Q: An aspartate on one of the target's helices faces a histidine, an arginine and another aspartate from the binder. The target is a MafI family immunity protein, and the binder is a nanobody.

Target sequence: MYISEVKAELLRLLADSPIASPDVIELVREFVHVGEEGLAFDTLCSSIHEDDLPISRSFYERLVAIAPEVGMEESLDGLEELVREH

Starting nanobody: QVQLVESGGGLVQPGGSLRLSCAASGFTVSSKFMYWVRQAPGKGPEWLSHMDGKRGRTKYTDSVKGRFTISRDNAKNTLYLQMNSLKPDDTAVYYCVALDTSSSGALYWGQGTQVTVSS

In silico complex, binder last:
Amino acid sequence: MYISEVKAELLRLLADSPIASPDVIELVREFVHVGEEGLAFDTLCSSIHEDDLPISRSFYERLVAIAPEVGMEESLDGLEELVREH
Amino acid sequence: QVQLVESGGGLVQPGGSLRLSCAASGFTVSSKFMYWVRQAPGKGPEWLSHMDGKRGRTKYTDSVKGRFTISRDNAKNTLYLQMNSLKPDDTAVYYCVALDTSSSGALYWGQGTQVTVSS
Repeated sequence: MYISEVKAELLRLLADSPIASPDVIELVREFVHVGEEGLAFDTLCSSIHEDDLPISRSFYERLVAIAPEVGMEESLDGLEELVREH
Repeated sequence: QVQLVESGGGLVQPGGSLRLSCAASGFTVSSKFMYWVRQAPGKGPEWLSHMDGKRGRTKYTDSVKGRFTISRDNAKNTLYLQMNSLKPDDTAVYYCVALDTSSSGALYWGQGTQVTVSS
């Protein structure tokens, strides 16, 4: 996956996420823009985990797919437990 | 009121070590995402490491991985950055930053502490 595709997917994941904090949203965007895709992904995942935000199976699978591209597979720890079917 | 006060900076020779402290007040360090950020003259901020609130997990950028260690002491409400194998390129003002992830939360910065690595 090209780096431009990784950046675009991170921004789409952020937009599709249950994260509501304007400061988390802006910080993740900043990390993507300055080339810190690993920190962007980890901040996104950690925000979901810290606030116990429910996510869909398809959203979780998108996180799993991008994690190796940014070298942050450990950011997924605990997130599968937040998957909800509605 | 949230306050972050960094200390422990100074002049050190290449290859040396320093430990930075970030004393927090107005919140518990374990309740927020904590970051170390540095800014060298004429450069943008470089986000070096962070520590999750609940899990206490740590992450590092490649430029400092293996040399720097973030930790916290919840009893002292203090975040630390242990810096080993320091290089002239590590010269910067180092900031402690706290992120409140709630919908009403904010990003809080300390005043910074200068680290200078030179012979």

How do they meet?

A: That aspartate is target Asp42. The nanobody's CDR2 loop covers it and nearby Ser46 and Glu50, while CDR3 reaches target Asp23, Val24 and Asp51. Binder Tyr35 and Trp47 rest against target Leu27 and Phe31. Numbering runs sequentially along each chain, without an antibody scheme. All structures and outcomes here are computed, and none of these nanobodies has been made or assayed. Each variant is compared with the template, the best design so far.

Q: What does L99S do in CDR3?

A: Predicted affinity falls. Leu99 lies against target Asp23 and Val24, and with serine there is no reliable model of the complex. The small polar side chain probably gives up useful nonpolar contact.

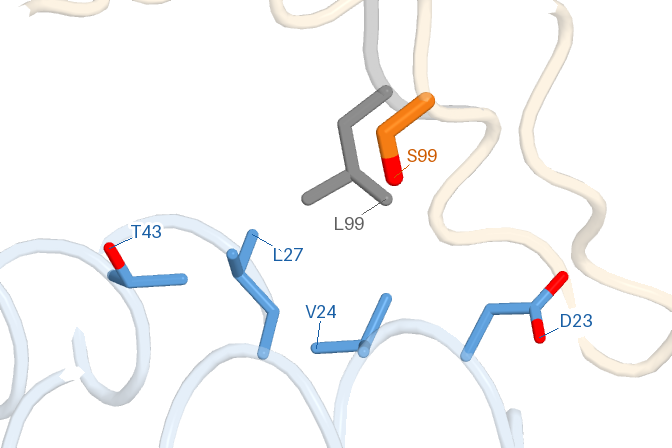
L99S beside target Asp23, Val24, Leu27 and Thr43, with the old side chain gray, the new one orange and target residues blue. Only one of the repeated predictions is pictured each time, with dashes for its possible hydrogen bonds; the text counts only contacts that most of the models share.

Q: And K59R, in CDR2?

A: The score is about level. Lysine touches target Met72; arginine does too, and adds a salt bridge to Asp42. The added pairing brings no clear benefit, so the template keeps lysine.

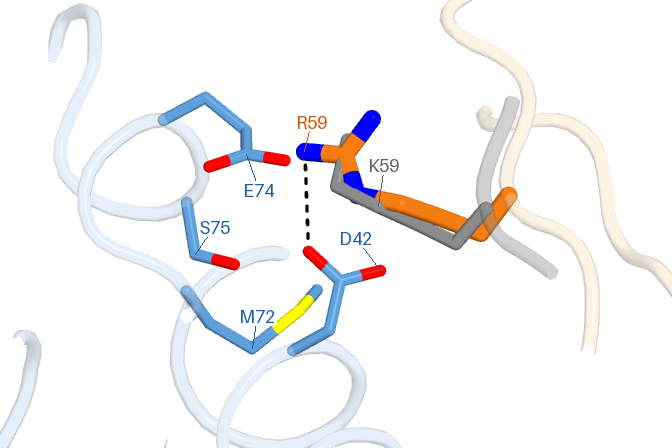
K59R with target Asp42, Met72, Glu74 and Ser75.

Q: How does S103T in CDR3 fare?

A: It ties with the template in the prediction. Ser103 only grazes target Ala20, Ser21 and Pro22, and threonine makes no lasting contact, so little seems to be at stake.

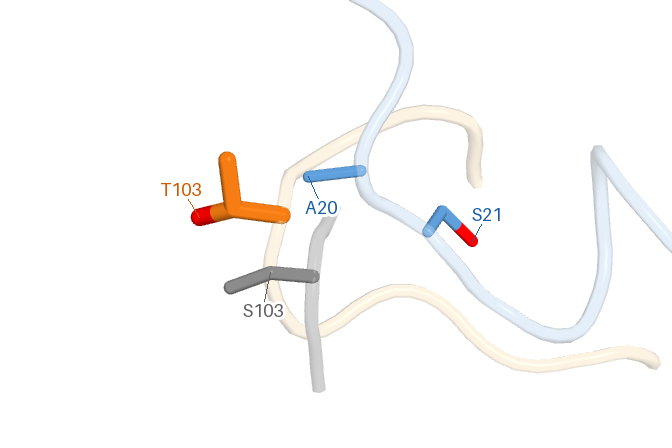
S103T near target Ala20 and Ser21.

Q: What about Y35V in CDR1?

A: Predicted affinity holds roughly steady. Valine gives up tyrosine's contact with target Leu27 and Phe31 and its hydrogen bond to Thr43. Binder Phe33 also loses touch with target Ser47 and Glu50, while the backbone of binder Ser102 switches its hydrogen bond from target Ser21 to Asp51. The contacts do not explain why these losses cost so little. Tyr35 stays.

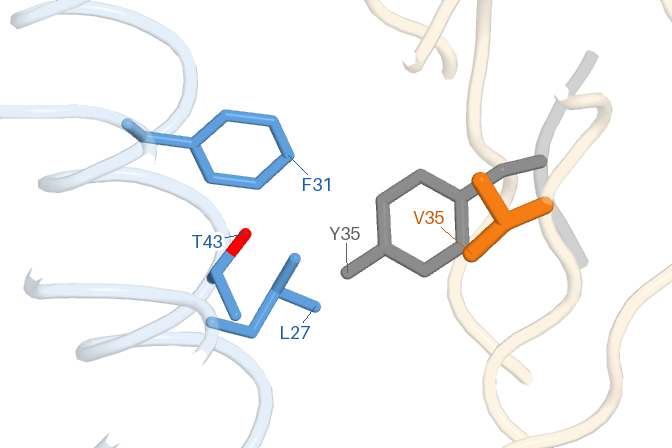
Y35V opposite target Leu27, Phe31 and Thr43.

Q: What happens with S103R?

A: It is neither superior nor inferior by the score. The longer arginine settles against target Ala20, which serine only skims, but that is not enough to replace the template.

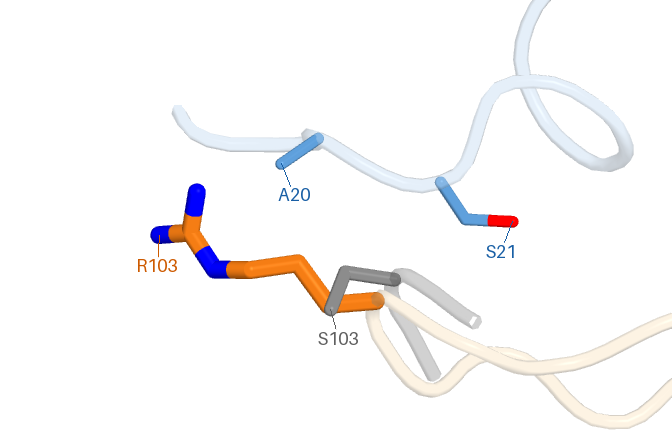
S103R with target Ala20 and Ser21.

Q: And G53N+L99H, spanning CDR2 and CDR3?

A: The pair comes out behind in the prediction. In the template, the Gly53 backbone hydrogen-bonds to target Glu50, and Leu99 meets Asp23 and Val24. The variant cannot be placed on the target with confidence. Losing leucine is a plausible cause, given L99S, but either mutation could contribute.

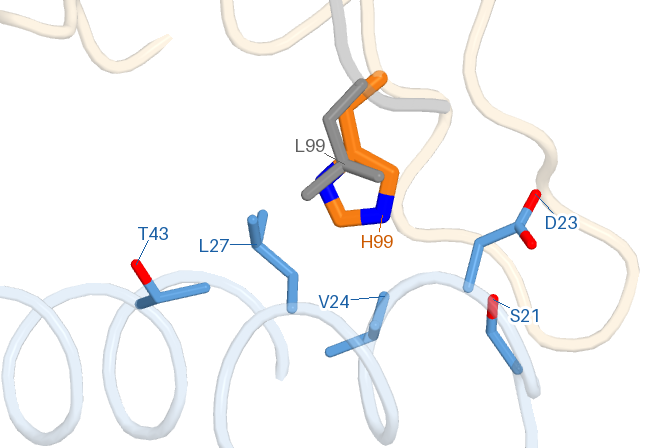
L99H among target Ser21, Asp23, Val24, Leu27 and Thr43.

Q: What does F33Q do in CDR1?

A: Predicted affinity rises sharply, and this variant becomes the template. Phenylalanine presses against target Ser46, Ser47 and Glu50, all polar. Glutamine stays against Ser46 and hydrogen-bonds to Ser47, so its amide probably suits these hydroxyls better than an aromatic ring does. Elsewhere, binder Lys54 gains a hydrogen bond to the target's His49 backbone, binder Asp52 no longer sits near the like-charged Asp42, and binder Arg55 loses its bond to Ser46.

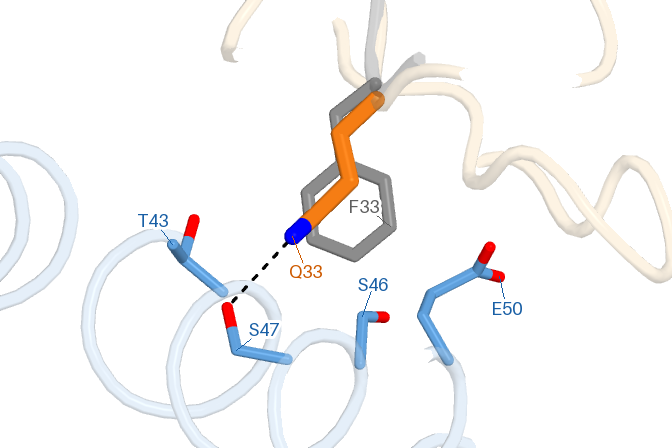
F33Q facing target Thr43, Ser46, Ser47 and Glu50.

Q: How about H50K in CDR2?

A: It is superior by the score and joins Gln33 in the template. Histidine touches and hydrogen-bonds to target Asp42. Lysine forms a salt bridge there, lies along Leu39 and Thr43, and hydrogen-bonds to Ser46. A positive charge on a long, flexible chain seems well matched to this acidic spot. Binder Leu99 also reaches target Leu27, although binder Asp52 is again close to Asp42.

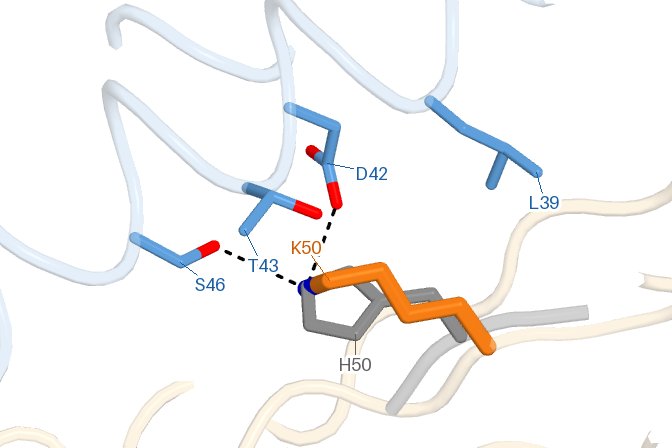
H50K with target Leu39, Asp42, Thr43 and Ser46.

Q: And K50N at the same position?

A: It comes out far behind in the prediction, so Lys50 stays. Asparagine offers just a hydrogen bond to target Asp42. The salt bridge, the packing and the Ser46 bond disappear, and binder Gln33 loses its bond to target Ser47. Since histidine and asparagine can both hydrogen-bond to Asp42, lysine's advantage likely lies in its charge and reach.

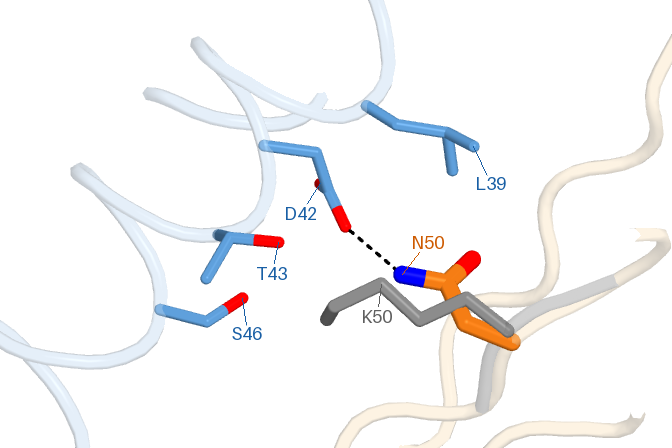
K50N beside target Leu39, Asp42, Thr43 and Ser46.

Q: What comes of K59R+T101S, in CDR2 and CDR3?

A: This variant comes out ahead in the prediction, and both mutations are carried forward. By now Lys59 already contacts target Met72 and forms a salt bridge with Asp42; arginine keeps these and adds a hydrogen bond to Ser75. Ser101 retains threonine's contact with target Ser47 and its bond to Asp51, but leaves Val24.

CDR3 also adjusts. The Ser102 backbone bonds to target Asp51, Leu107 gains packing and a backbone bond with target Asp23, and Leu99 and Leu107 part from target Leu27. K59R alone is neutral on the starting design and T101S never appears alone, so neither can take the credit.

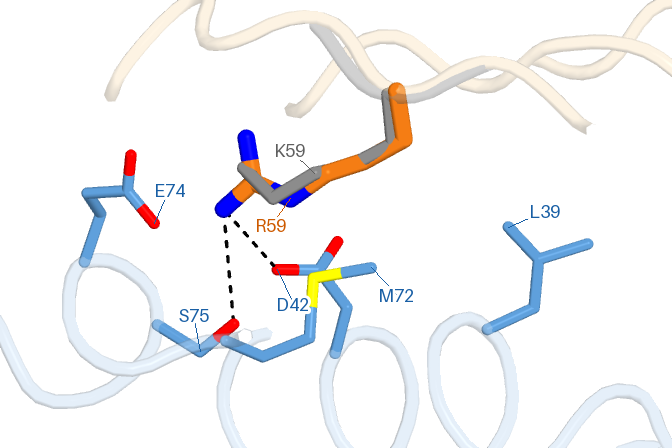
K59R among target Leu39, Asp42, Met72, Glu74 and Ser75.

Q: What about S31D+D100E, in CDR1 and CDR3?

A: It is inferior by the score. Position 31 brushes target Glu50 before and after, while position 100 goes from skimming Ser21 to skimming Ser21 and Val24. Extra negative charge near an acidic target could be unfavorable, but such faint contacts settle nothing.

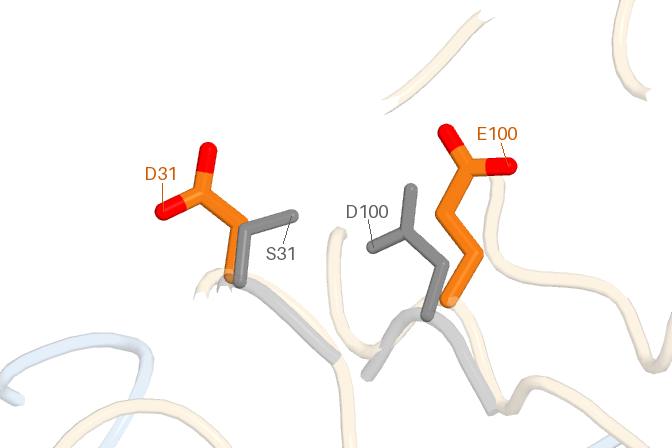
S31D and D100E, with no target residue near enough to draw.

Q: And S31D alone?

A: Predicted affinity is essentially unchanged, and Ser31 stays. Either side chain only just reaches target Glu50. This suggests that the pair's loss comes from D100E or from the combination.

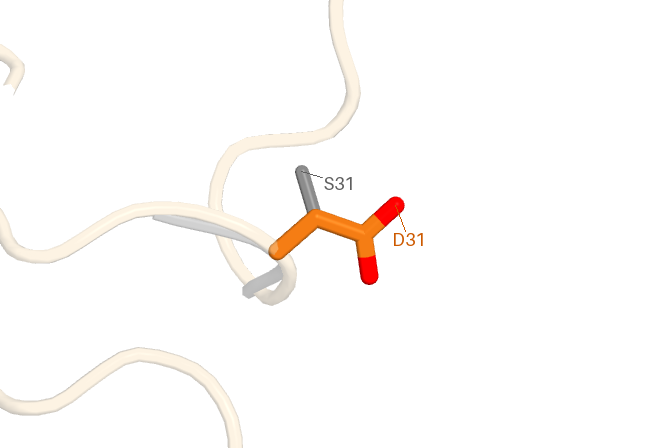
S31D, with no target residue within drawing distance.

Q: What does R55G do in CDR2?

A: It draws level in the prediction. Arg55 leans on target His49 and Ser75 and hydrogen-bonds to Ser46 and the backbones of Ser75 and Asp77. Glycine holds none of this. Binder Lys54 also loses its bond to the Glu50 backbone, and binder Arg59 its bond to Ser75. The contacts leave the tie unexplained, and the template keeps arginine.

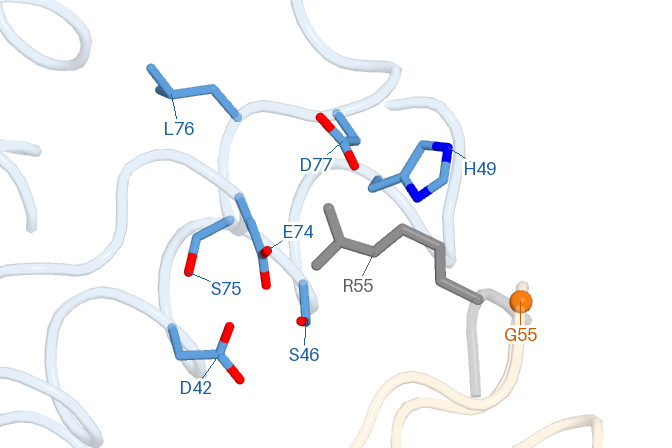
R55G with target Asp42, Ser46, His49, Ser75 and Asp77.

Q: And its neighbor, with K54L?

A: The score hardly moves, so Lys54 remains. Leucine still touches target His49 but gives up lysine's contacts with Glu50 and its salt bridge to the target's Asp52. Binder Arg55 also lets go of His49 and the Ser75 backbone. Apparently this salt bridge matters less than the one at position 50.

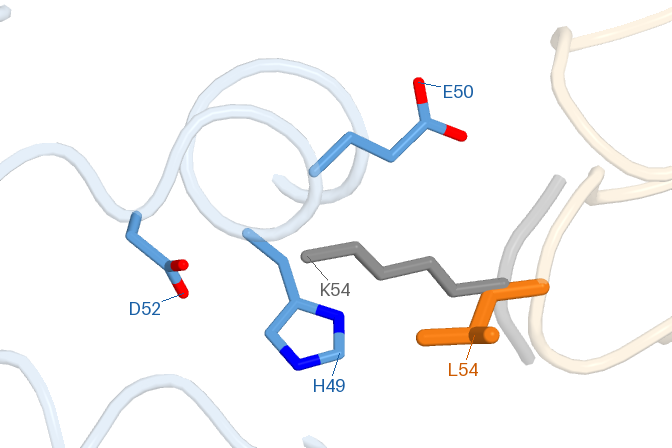
K54L near target His49, Glu50 and Asp52.

Q: How does R55Y+S103R fare?

A: Predicted affinity stays about the same, and neither mutation is kept. Tyrosine rests on target His49 and Gly78 without arginine's hydrogen bonds, and position 103 remains at the fringe, around target Ala20. Binder Asp52 trades one like-charged neighbor, Asp42, for another, Glu50, and binder Lys54 loses its bond to the Glu50 backbone. Both mutated positions again look tolerant.

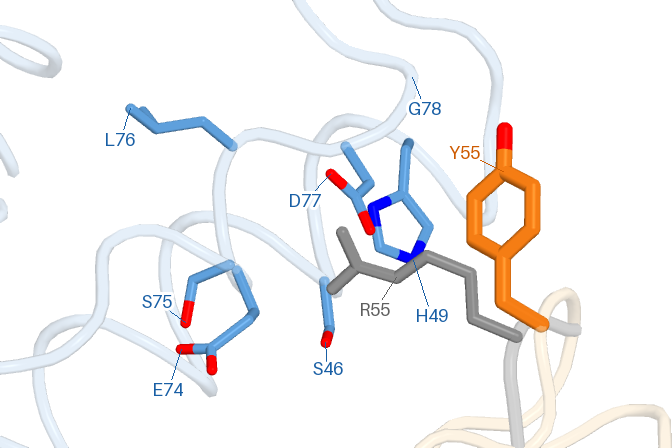
R55Y beside target Ser46, His49 and the stretch from Glu74 to Gly78.

Q: What about A106K in CDR3?

A: It is on a par with the template by the score. Like alanine, lysine makes only glancing contact with target Asp23, and no salt bridge forms.

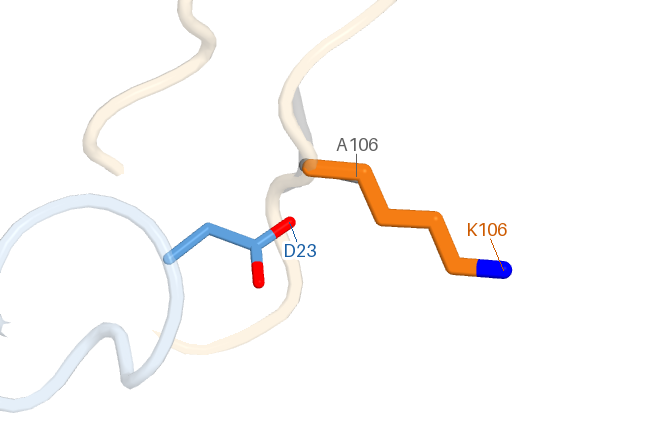
A106K near target Asp23.

Q: Which design is best overall?

A: The one carrying F33Q+H50K+K59R+T101S. It comes out far ahead of the start in the prediction, with a confidently modelled interface.

Final sequence: QVQLVESGGGLVQPGGSLRLSCAASGFTVSSKQMYWVRQAPGKGPEWLSKMDGKRGRTRYTDSVKGRFTISRDNAKNTLYLQMNSLKPDDTAVYYCVALDSSSSGALYWGQGTQVTVSS

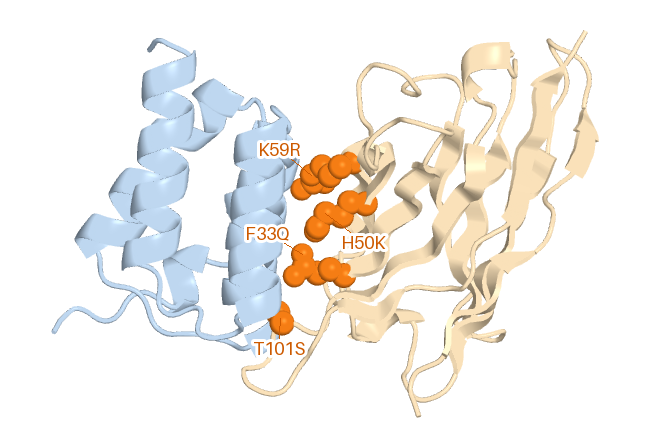
The final complex, with the target pale blue, the binder pale orange and the side chains that differ from the start as orange spheres.

Q: What does this target want from a binder?

A: The predictions favor polar and positive side chains against the helix bearing target Asp42, Ser46 and Ser47. The clearest cases are glutamine at binder position 33, bonding to Ser47, and lysine at 50, pairing with Asp42. Arg59 and Ser101 are favored together, the former reaching target Asp42 and Ser75 and the latter Ser47 and Asp51. Nonpolar Leu99 appears worth keeping against target Asp23 and Val24.

They disfavor phenylalanine at 33, a short neutral side chain at 50, serine at 99, and the pairs G53N+L99H and S31D+D100E. Binder positions 35, 54, 55, 103 and 106 tolerate the replacements tried. Positive charge added at the rim, at 103 or 106, brings no predicted gain, so even on this acidic target its value seems to depend on where it sits.